The target is Nucleotidyltransferase from Thermococcus; the sequence may be one domain of it: MKEKELIKETVVEVCRELGIGLEDIILFGSRARGDFRKDSDWDILIVTGRELSWRERLHLSGEIRKRLAKRGMPIDVLIISREKLDKLKNDPGYVYSYALSEGIRV
The binder is a nanobody, numbered sequentially along its chain, and it starts as: QVQLQESGGGSVQAGGSLTLSCAASGYTSSIIGDGWFRQAPGKENEGVAAIFPLLGTTTYADSVKGRFTISRDNAKDTVYLRMNSLKPEDTAIYYCASEQNILGGGGKYDYWGQGTQVTVSS

Computed backbone of the complex, before any changes:
Amino acid sequence: MKEKELIKETVVEVCRELGIGLEDIILFGSRARGDFRKDSDWDILIVTGRELSWRERLHLSGEIRKRLAKRGMPIDVLIISREKLDKLKNDPGYVYSYALSEGIRV
Amino acid sequence: QVQLQESGGGSVQAGGSLTLSCAASGYTSSIIGDGWFRQAPGKENEGVAAIFPLLGTTTYADSVKGRFTISRDNAKDTVYLRMNSLKPEDTAIYYCASEQNILGGGGKYDYWGQGTQVTVSS
């Protein structure tokens, strides 16, 4: 509960600082299912309003991971635009159908 | 740089089995996921199955659930697609793909194989 709030605050803050439109934050994986181990990473999917370049994704994910690591939260960040997510969400060759099927909005 | 090589394709009668292999070589890093895709004549490329080792999960297209199994041998850097109870509609070129980028790829696999033909006759 407190961890989800921290994730949301951090992602919202970094997106604002970088001028990136944030549309959604989805927690998935073991932390969303409840079958996690103590040392399990937090898996999040960040949905942006536009396609980000490789460098923009590196900067966004890196800053988020850095800030949450300082708070003791190891996090895995996946980033996708809303447009691409809509195209791929039902494609079993990509992780997004899985992330959406078990995910919790943060 | 990663190179992917598919093998194991061929011709089989309906109800038969094939196992596809996708061997990765070259300089590798953390693997986010590996997928199998297929393209039948006149159709778009479609995802068949994927394995996401760091997430501990696999995915399958509804049309292949219960018949196909994806697995990975980390020691050999090889992904397998075991295909049982094959049907004529499974006829396609099968491609393996791999995402080696920690950034999640942005909806894109980084590396693709050249494809291997699977033909299922009625």
Structures are computed here, and so is every verdict on whether a change strengthens, weakens or preserves binding; nothing is measured.

Q: The starting nanobody is the first reference. What happens with T59S/G107P, which pairs a change in CDR2 with one in CDR3?

A: This variant is inferior by the score. In the reference, T59 uses its side chain to hydrogen-bond the backbone of the target's P92 and also packs against that residue, while the backbone of G107 hydrogen-bonds target Y96. The variant's pose is not predicted confidently, so its new contacts can't be read. Proline is much stiffer than glycine, which may disturb the loop, but the two changes are not separated. The reference stays.

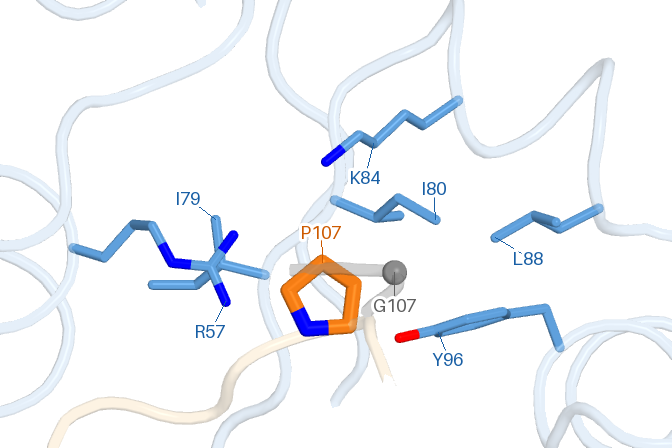
Close-up of G107P, with the old side chain in gray, the new one in orange and target residues R57, I79, I80, K84, L88 and Y96 in blue. These views use one predicted model apiece and draw its polar contacts as dashes; a bond that most other predictions lack is treated as absent in the text.

Q: I102L swaps one greasy side chain for another of the same size, in CDR3. How does it compare with the starting design?

A: By the score, I102L is superior, and it becomes the new reference. The contacts do not say why: neither I102 nor L102 keeps a steady contact with the target in these models. The two side chains differ only in where they branch, so any benefit may be indirect, but that remains a guess.

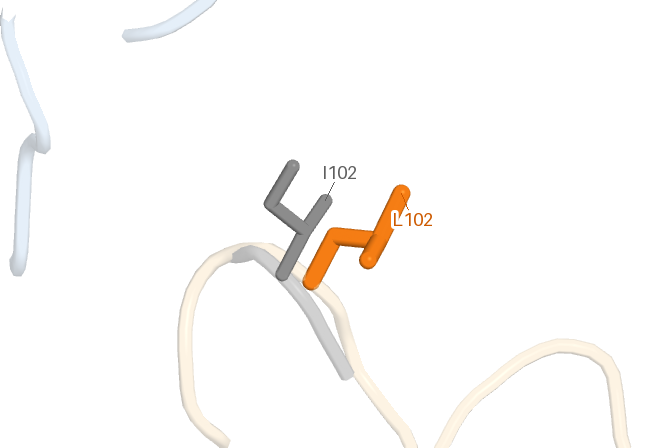
Close-up of I102L, where no target residue is near enough to be drawn.

Q: Now the reference carries L102. What does N101W/G107I do, placing two bulky side chains in CDR3?

A: It is far inferior by the score, so the reference is kept. There, N101 makes only light contact with the target's W54 and R57, and the backbone of G107 hydrogen-bonds target Y96. No trustworthy pose is predicted for the variant, so the fate of those contacts is unknown. Added bulk may not fit in this loop, though the pair cannot show which residue matters more.

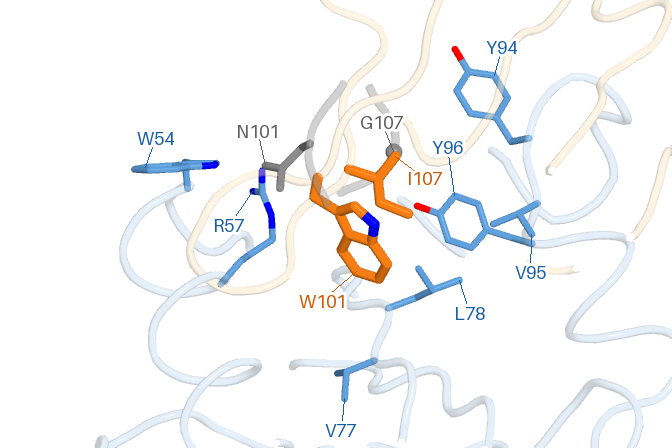
Close-up of G107I and N101W, laid onto the earlier design's pose, with target residues W54, R57, V77, L78, Y94, V95 and Y96.

Q: L55 sits in CDR2. What does L55F do, putting an aromatic ring in place of a smaller greasy chain?

A: The variant is superior by the score and is carried forward as the reference. L55 packs on the target's F28 alone, whereas F55 reaches F28, D43, L78, V95 and Y98. This part of the target is largely nonpolar and aromatic, so the likely reason is that a larger, greasy ring covers more of it.

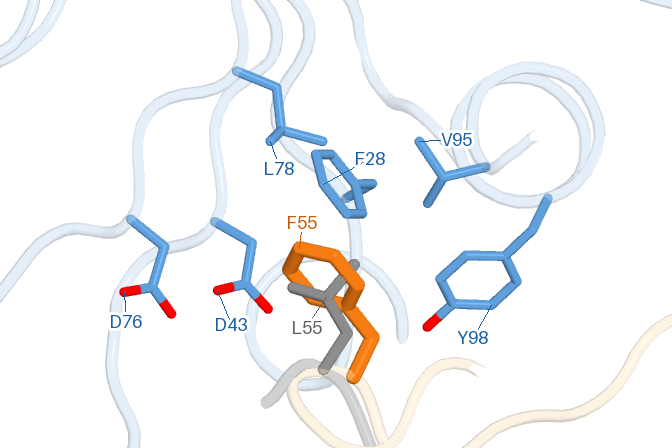
Close-up of L55F, with target residues F28, D43, D76, L78, V95 and Y98.

Q: With F55 in the reference, what does F55I do at the same CDR2 position?

A: F55I comes out inferior by the score, and F55 stays. The phenylalanine touches target F28, D43, L78, V95 and Y98; isoleucine keeps only F28. It is still nonpolar, so greasiness alone does not seem to be enough here. The smaller side chain probably leaves much of the surface uncovered.

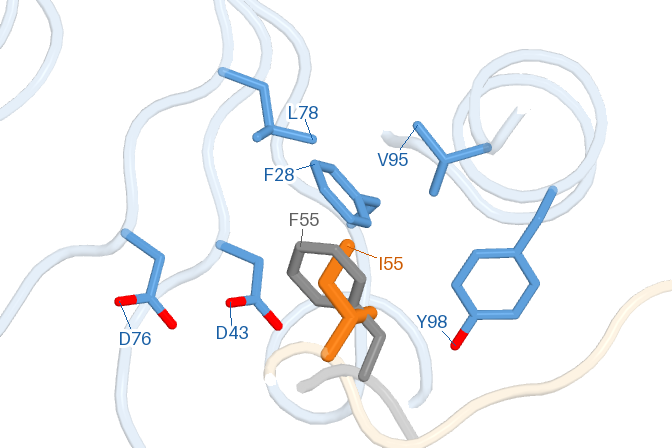
Close-up of F55I, with target residues F28, D43, D76, L78, V95 and Y98.

Q: What does T59Y/G106Y do, adding one tyrosine in CDR2 and another in CDR3?

A: Judged by the score, this variant is far inferior, and the reference does not change. Before the change, T59 hydrogen-bonds the backbone of the target's P92 through its side chain and packs against it. G106 only brushes target E51, R57, I79, I80, K84 and Y96. The variant has no confidently predicted pose. Two large side chains may be too much for sites that held small ones, but neither is tested alone.

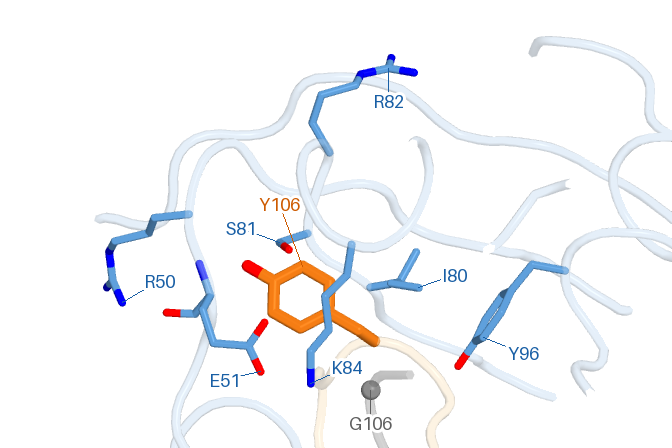
Close-up of G106Y, laid onto the earlier design's pose, with target residues R50, E51, I80, S81, R82, K84 and Y96.

Q: F55Y/G105M adds a hydroxyl to the CDR2 ring and a long side chain to CDR3. How does it fare?

A: The pair is inferior by the score, so F55 and G105 remain. Y55 still packs on the target's F28, D43, V95 and Y98 but gives up L78. M105 actually gains contacts: it packs on target W54 and R57, and its backbone hydrogen-bonds R57, where G105 made only a faint contact with R57. More contacts do not bring a better result here. A polar hydroxyl may suit the greasy surface near residue 55 poorly, but the pairing leaves this open.

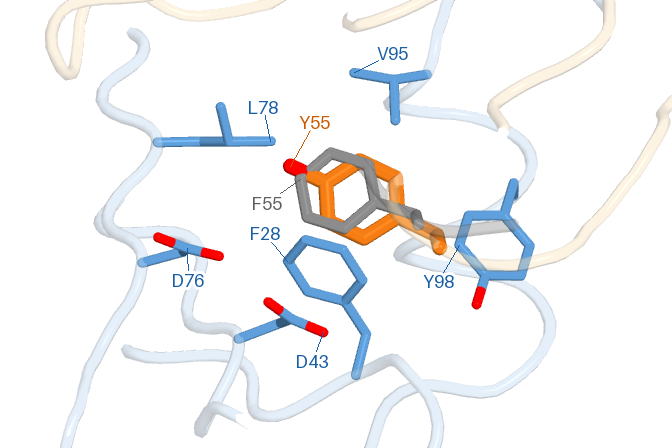
Close-up of F55Y, with target residues F28, D43, D76, L78, V95 and Y98.

Q: E99L/K108E changes two charged residues in CDR3, removing a negative charge at one and reversing the charge at the other. What is the result?

A: It is superior by the score and becomes the reference. Neither E99 nor L99 has a steady target contact. K108 lightly touches the target's K84 and Y94, while E108 packs on K84 and forms a salt bridge with it. Elsewhere, L102 now packs on target D76 and the backbone of G105 bonds to that of I79, while F55 loses Y98 and G107 loses its backbone bond to Y96. Opposite charges at 108 and K84 offer a plausible reason, though E99L may contribute too.

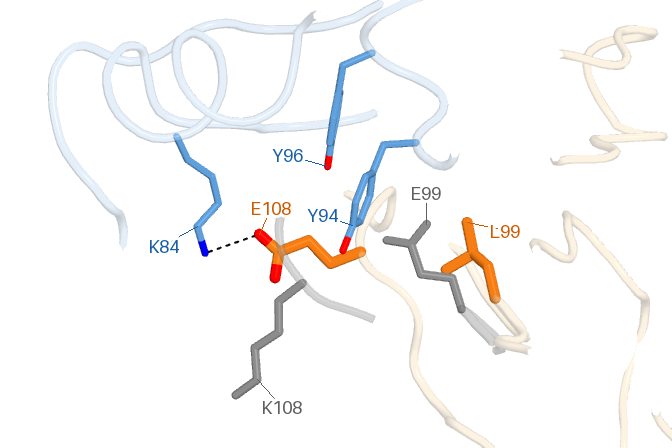
Close-up of K108E and E99L, with target residues K84, Y94 and Y96.

Q: The reference now carries L99, L102, E108 and F55. What does F55N do, making the CDR2 residue small and polar?

A: F55N is far inferior by the score, and the reference stands. F55 packs on the target's F28, D43, L78 and V95. N55 instead packs on Y98 and hydrogen-bonds target S101 and E102, and the whole pose shifts. F52 gives up Y94 for Y98, L102 loses D76, and the backbone bond from G104 to R57 disappears. The new hydrogen bonds probably do not make up for the lost nonpolar packing.

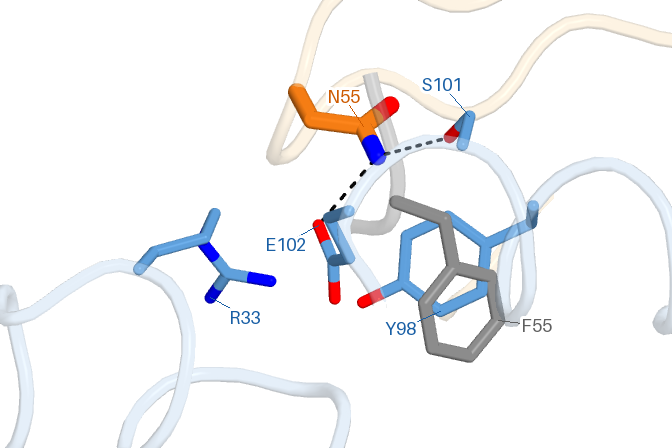
Close-up of F55N, with the old binder laid onto the new pose and target residues R33, Y98, S101 and E102.

Q: What does G104Y do, giving a CDR3 glycine a large aromatic side chain?

A: By the score this one is inferior, and G104 is kept. The backbone bond from residue 104 to the target's R57 survives, so its loss cannot be the cause. The surroundings rearrange: L54 gains packing on target D76, and L103 trades W54 for packing and a backbone bond at R57. L102 no longer packs on D76, and G105 loses its backbone bond to I79. The bulk of tyrosine may be what displaces these neighbors.

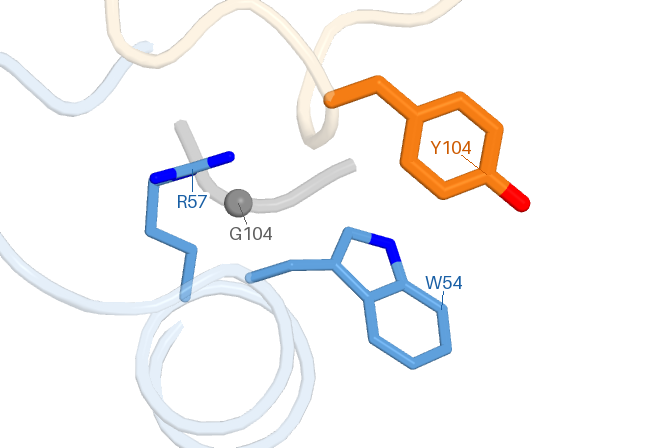
Close-up of G104Y, with the old binder laid onto the new pose and target residues W54 and R57.

Q: T57 is a small CDR2 residue. What does T57W do, replacing it with the largest aromatic side chain?

A: T57W is inferior by the score, leaving the reference in place. T57 packs only on the target's Y98, while W57 packs on Y94, V95 and Y98. E108 also gains packing on Y96. Against that, F52 loses Y94, and T59 loses its side-chain hydrogen bond to the backbone of P92. The large ring probably wins its own contacts at its neighbors' expense.

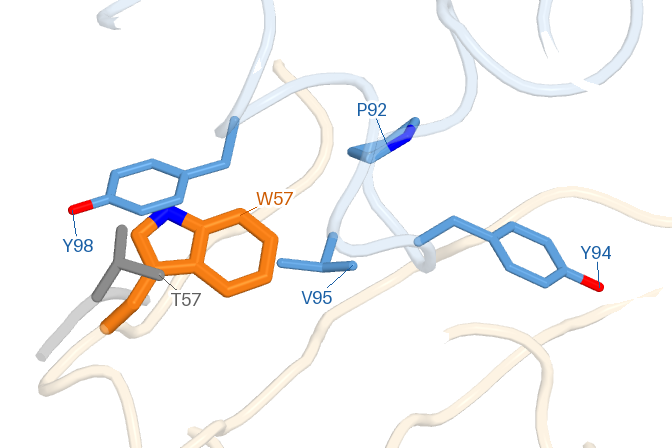
Close-up of T57W, with target residues P92, Y94, V95 and Y98.

Q: What does F55L do, returning CDR2 position 55 to its original leucine within the current reference?

A: The reversion is inferior by the score, so F55 stays. F55 packs on the target's F28, D43, L78 and V95; L55 holds F28 and D43, gains Y98, and misses L78 and V95. L102 also loses its packing on L78. As with isoleucine, the smaller side chain likely covers less of the nonpolar surface.

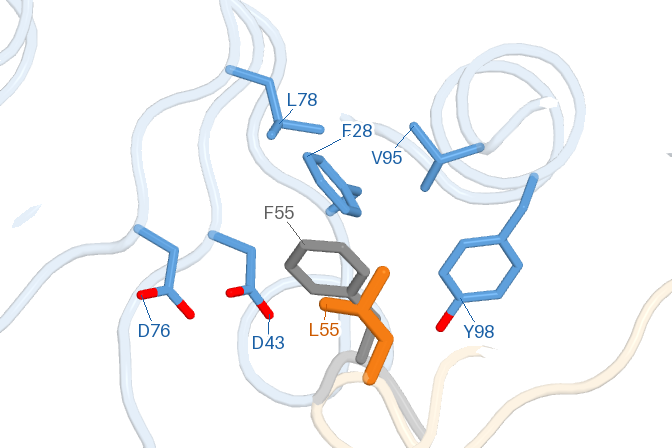
Close-up of F55L, with target residues F28, D43, D76, L78, V95 and Y98.

Q: T57V keeps the size of the CDR2 side chain but removes its hydroxyl. Does that matter?

A: The variant is level with the reference by the score, and T57 is retained. Threonine and valine both pack on the target's Y98, although L102 loses its packing on L78. The hydroxyl of T57 makes no recorded hydrogen bond to the target, which may be why removing it costs little.

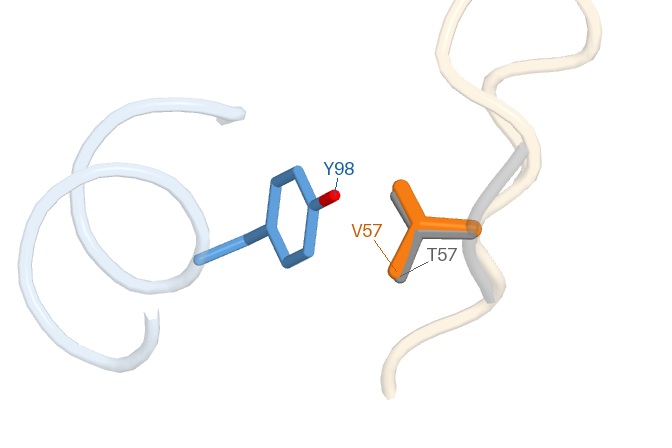
Close-up of T57V, with target residue Y98.

Q: What about T57M, which puts a longer, flexible, nonpolar side chain at that position?

A: This too is about even with the reference by the score, so T57 remains. M57 keeps the packing on the target's Y98 and adds V95. The extra contact brings no clear predicted gain, and the contacts offer no further explanation.

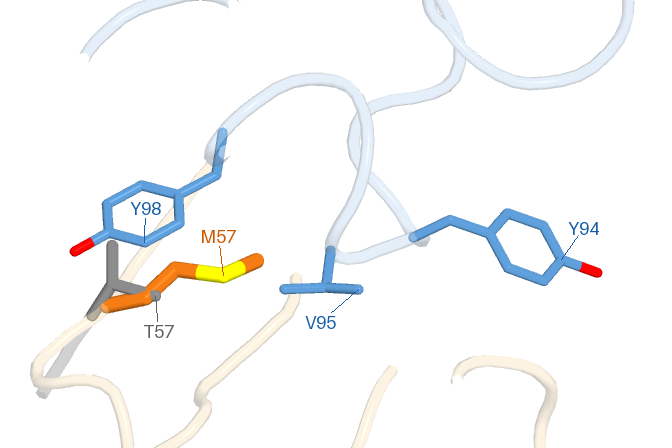
Close-up of T57M, with target residues Y94, V95 and Y98.

Q: G104V/E108K adds a branched side chain in CDR3 and restores the original lysine at 108. How does it compare?

A: It is far inferior by the score, and the reference is unchanged. In the reference, the backbone of G104 hydrogen-bonds the target's R57, and E108 packs on K84 and forms a salt bridge with it. The variant's pose is not confident enough to show what replaces them. A lysine at 108 would bring a positive charge toward the positive K84, a likely drawback, but G104V may be just as responsible.

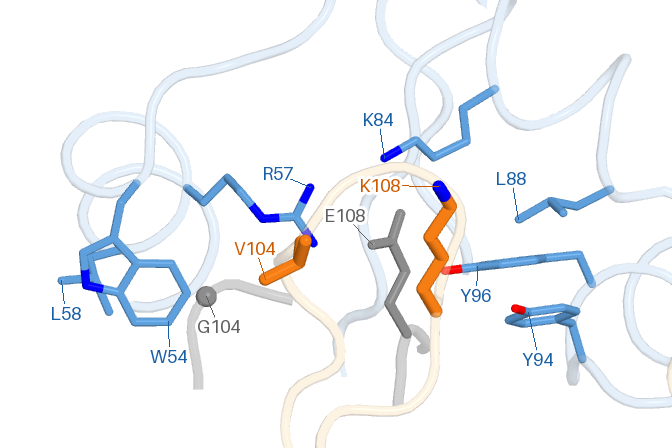
Close-up of G104V and E108K, laid onto the earlier design's pose, with target residues W54, R57, L58, K84, L88, Y94 and Y96.

Q: Y109 lies near the end of CDR3. What does Y109F do, removing only the hydroxyl from its ring?

A: Y109F is far inferior by the score, and Y109 is kept. Both rings pack on the target's G93 and Y94, but only tyrosine makes the side-chain hydrogen bond to the backbone of G93. G107 regains a backbone bond to Y96, which does not rescue the variant. The lost hydrogen bond is the likely reason.

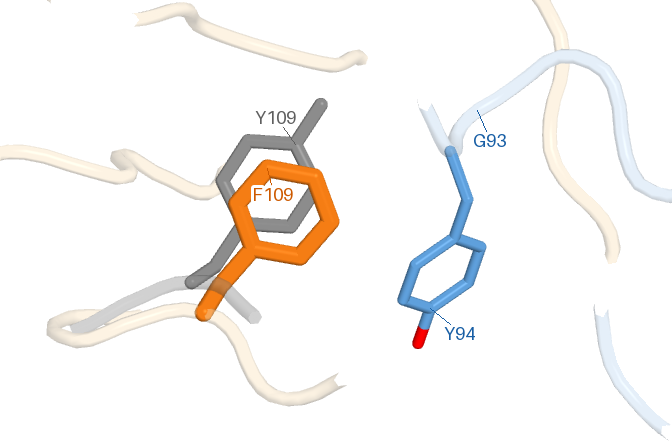
Close-up of Y109F, with target residues G93 and Y94.

Q: And Y109H, which swaps the tyrosine for a smaller, polar ring?

A: Histidine is inferior by the score, so the reference holds. H109 keeps the hydrogen bond to the backbone of the target's G93 and the packing on Y94, but no longer packs on G93. Its smaller ring probably fills the site less well, so the hydrogen bond alone does not seem sufficient.

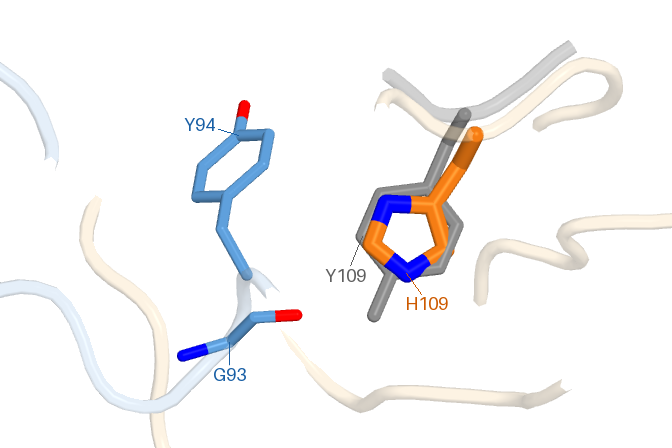
Close-up of Y109H, with target residues G93 and Y94.

Q: Which design is the overall best, and how does it compare with the start?

A: It is the reference carrying L55F, E99L, I102L and K108E, far superior to the starting nanobody by the score, with a confidently predicted interface. Its sequence is: QVQLQESGGGSVQAGGSLTLSCAASGYTSSIIGDGWFRQAPGKENEGVAAIFPLFGTTTYADSVKGRFTISRDNAKDTVYLRMNSLKPEDTAIYYCASLQNLLGGGGEYDYWGQGTQVTVSS

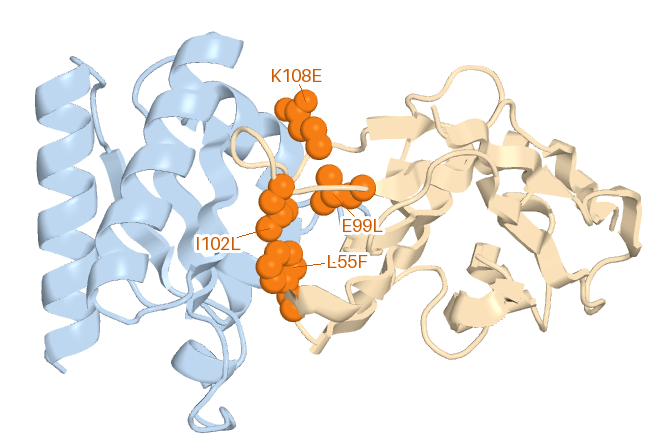
The whole final complex, with the target in pale blue, the binder in pale orange and the side chains that differ from the start as orange spheres.

Q: What does this target want from a binder, as far as the predictions go?

A: They favor a large, nonpolar aromatic at 55, against the target's F28, D43, L78 and V95. Leucine, isoleucine and asparagine all do worse there, and so does tyrosine, though only tested alongside G105M. Position 109 favors tyrosine, which combines ring packing with a hydrogen bond to the backbone of G93.

At 108, an acid facing K84 looks favorable and a lysine unfavorable, but both tests included another change. Position 57 tolerates threonine, valine or methionine against Y98; tryptophan is best avoided. T59 appears worth keeping for its contacts with P92, although its replacements were only tried in pairs. Leucine is favored over isoleucine at 102, for reasons the contacts leave unclear.

In CDR3, the predictions advise against bulk at G104, and more tentatively at G105, G106 and G107, where every change came with another. F37, G47, A50 and F52 also contact the target, around D91 to V95, but were never varied, so what they need is untested.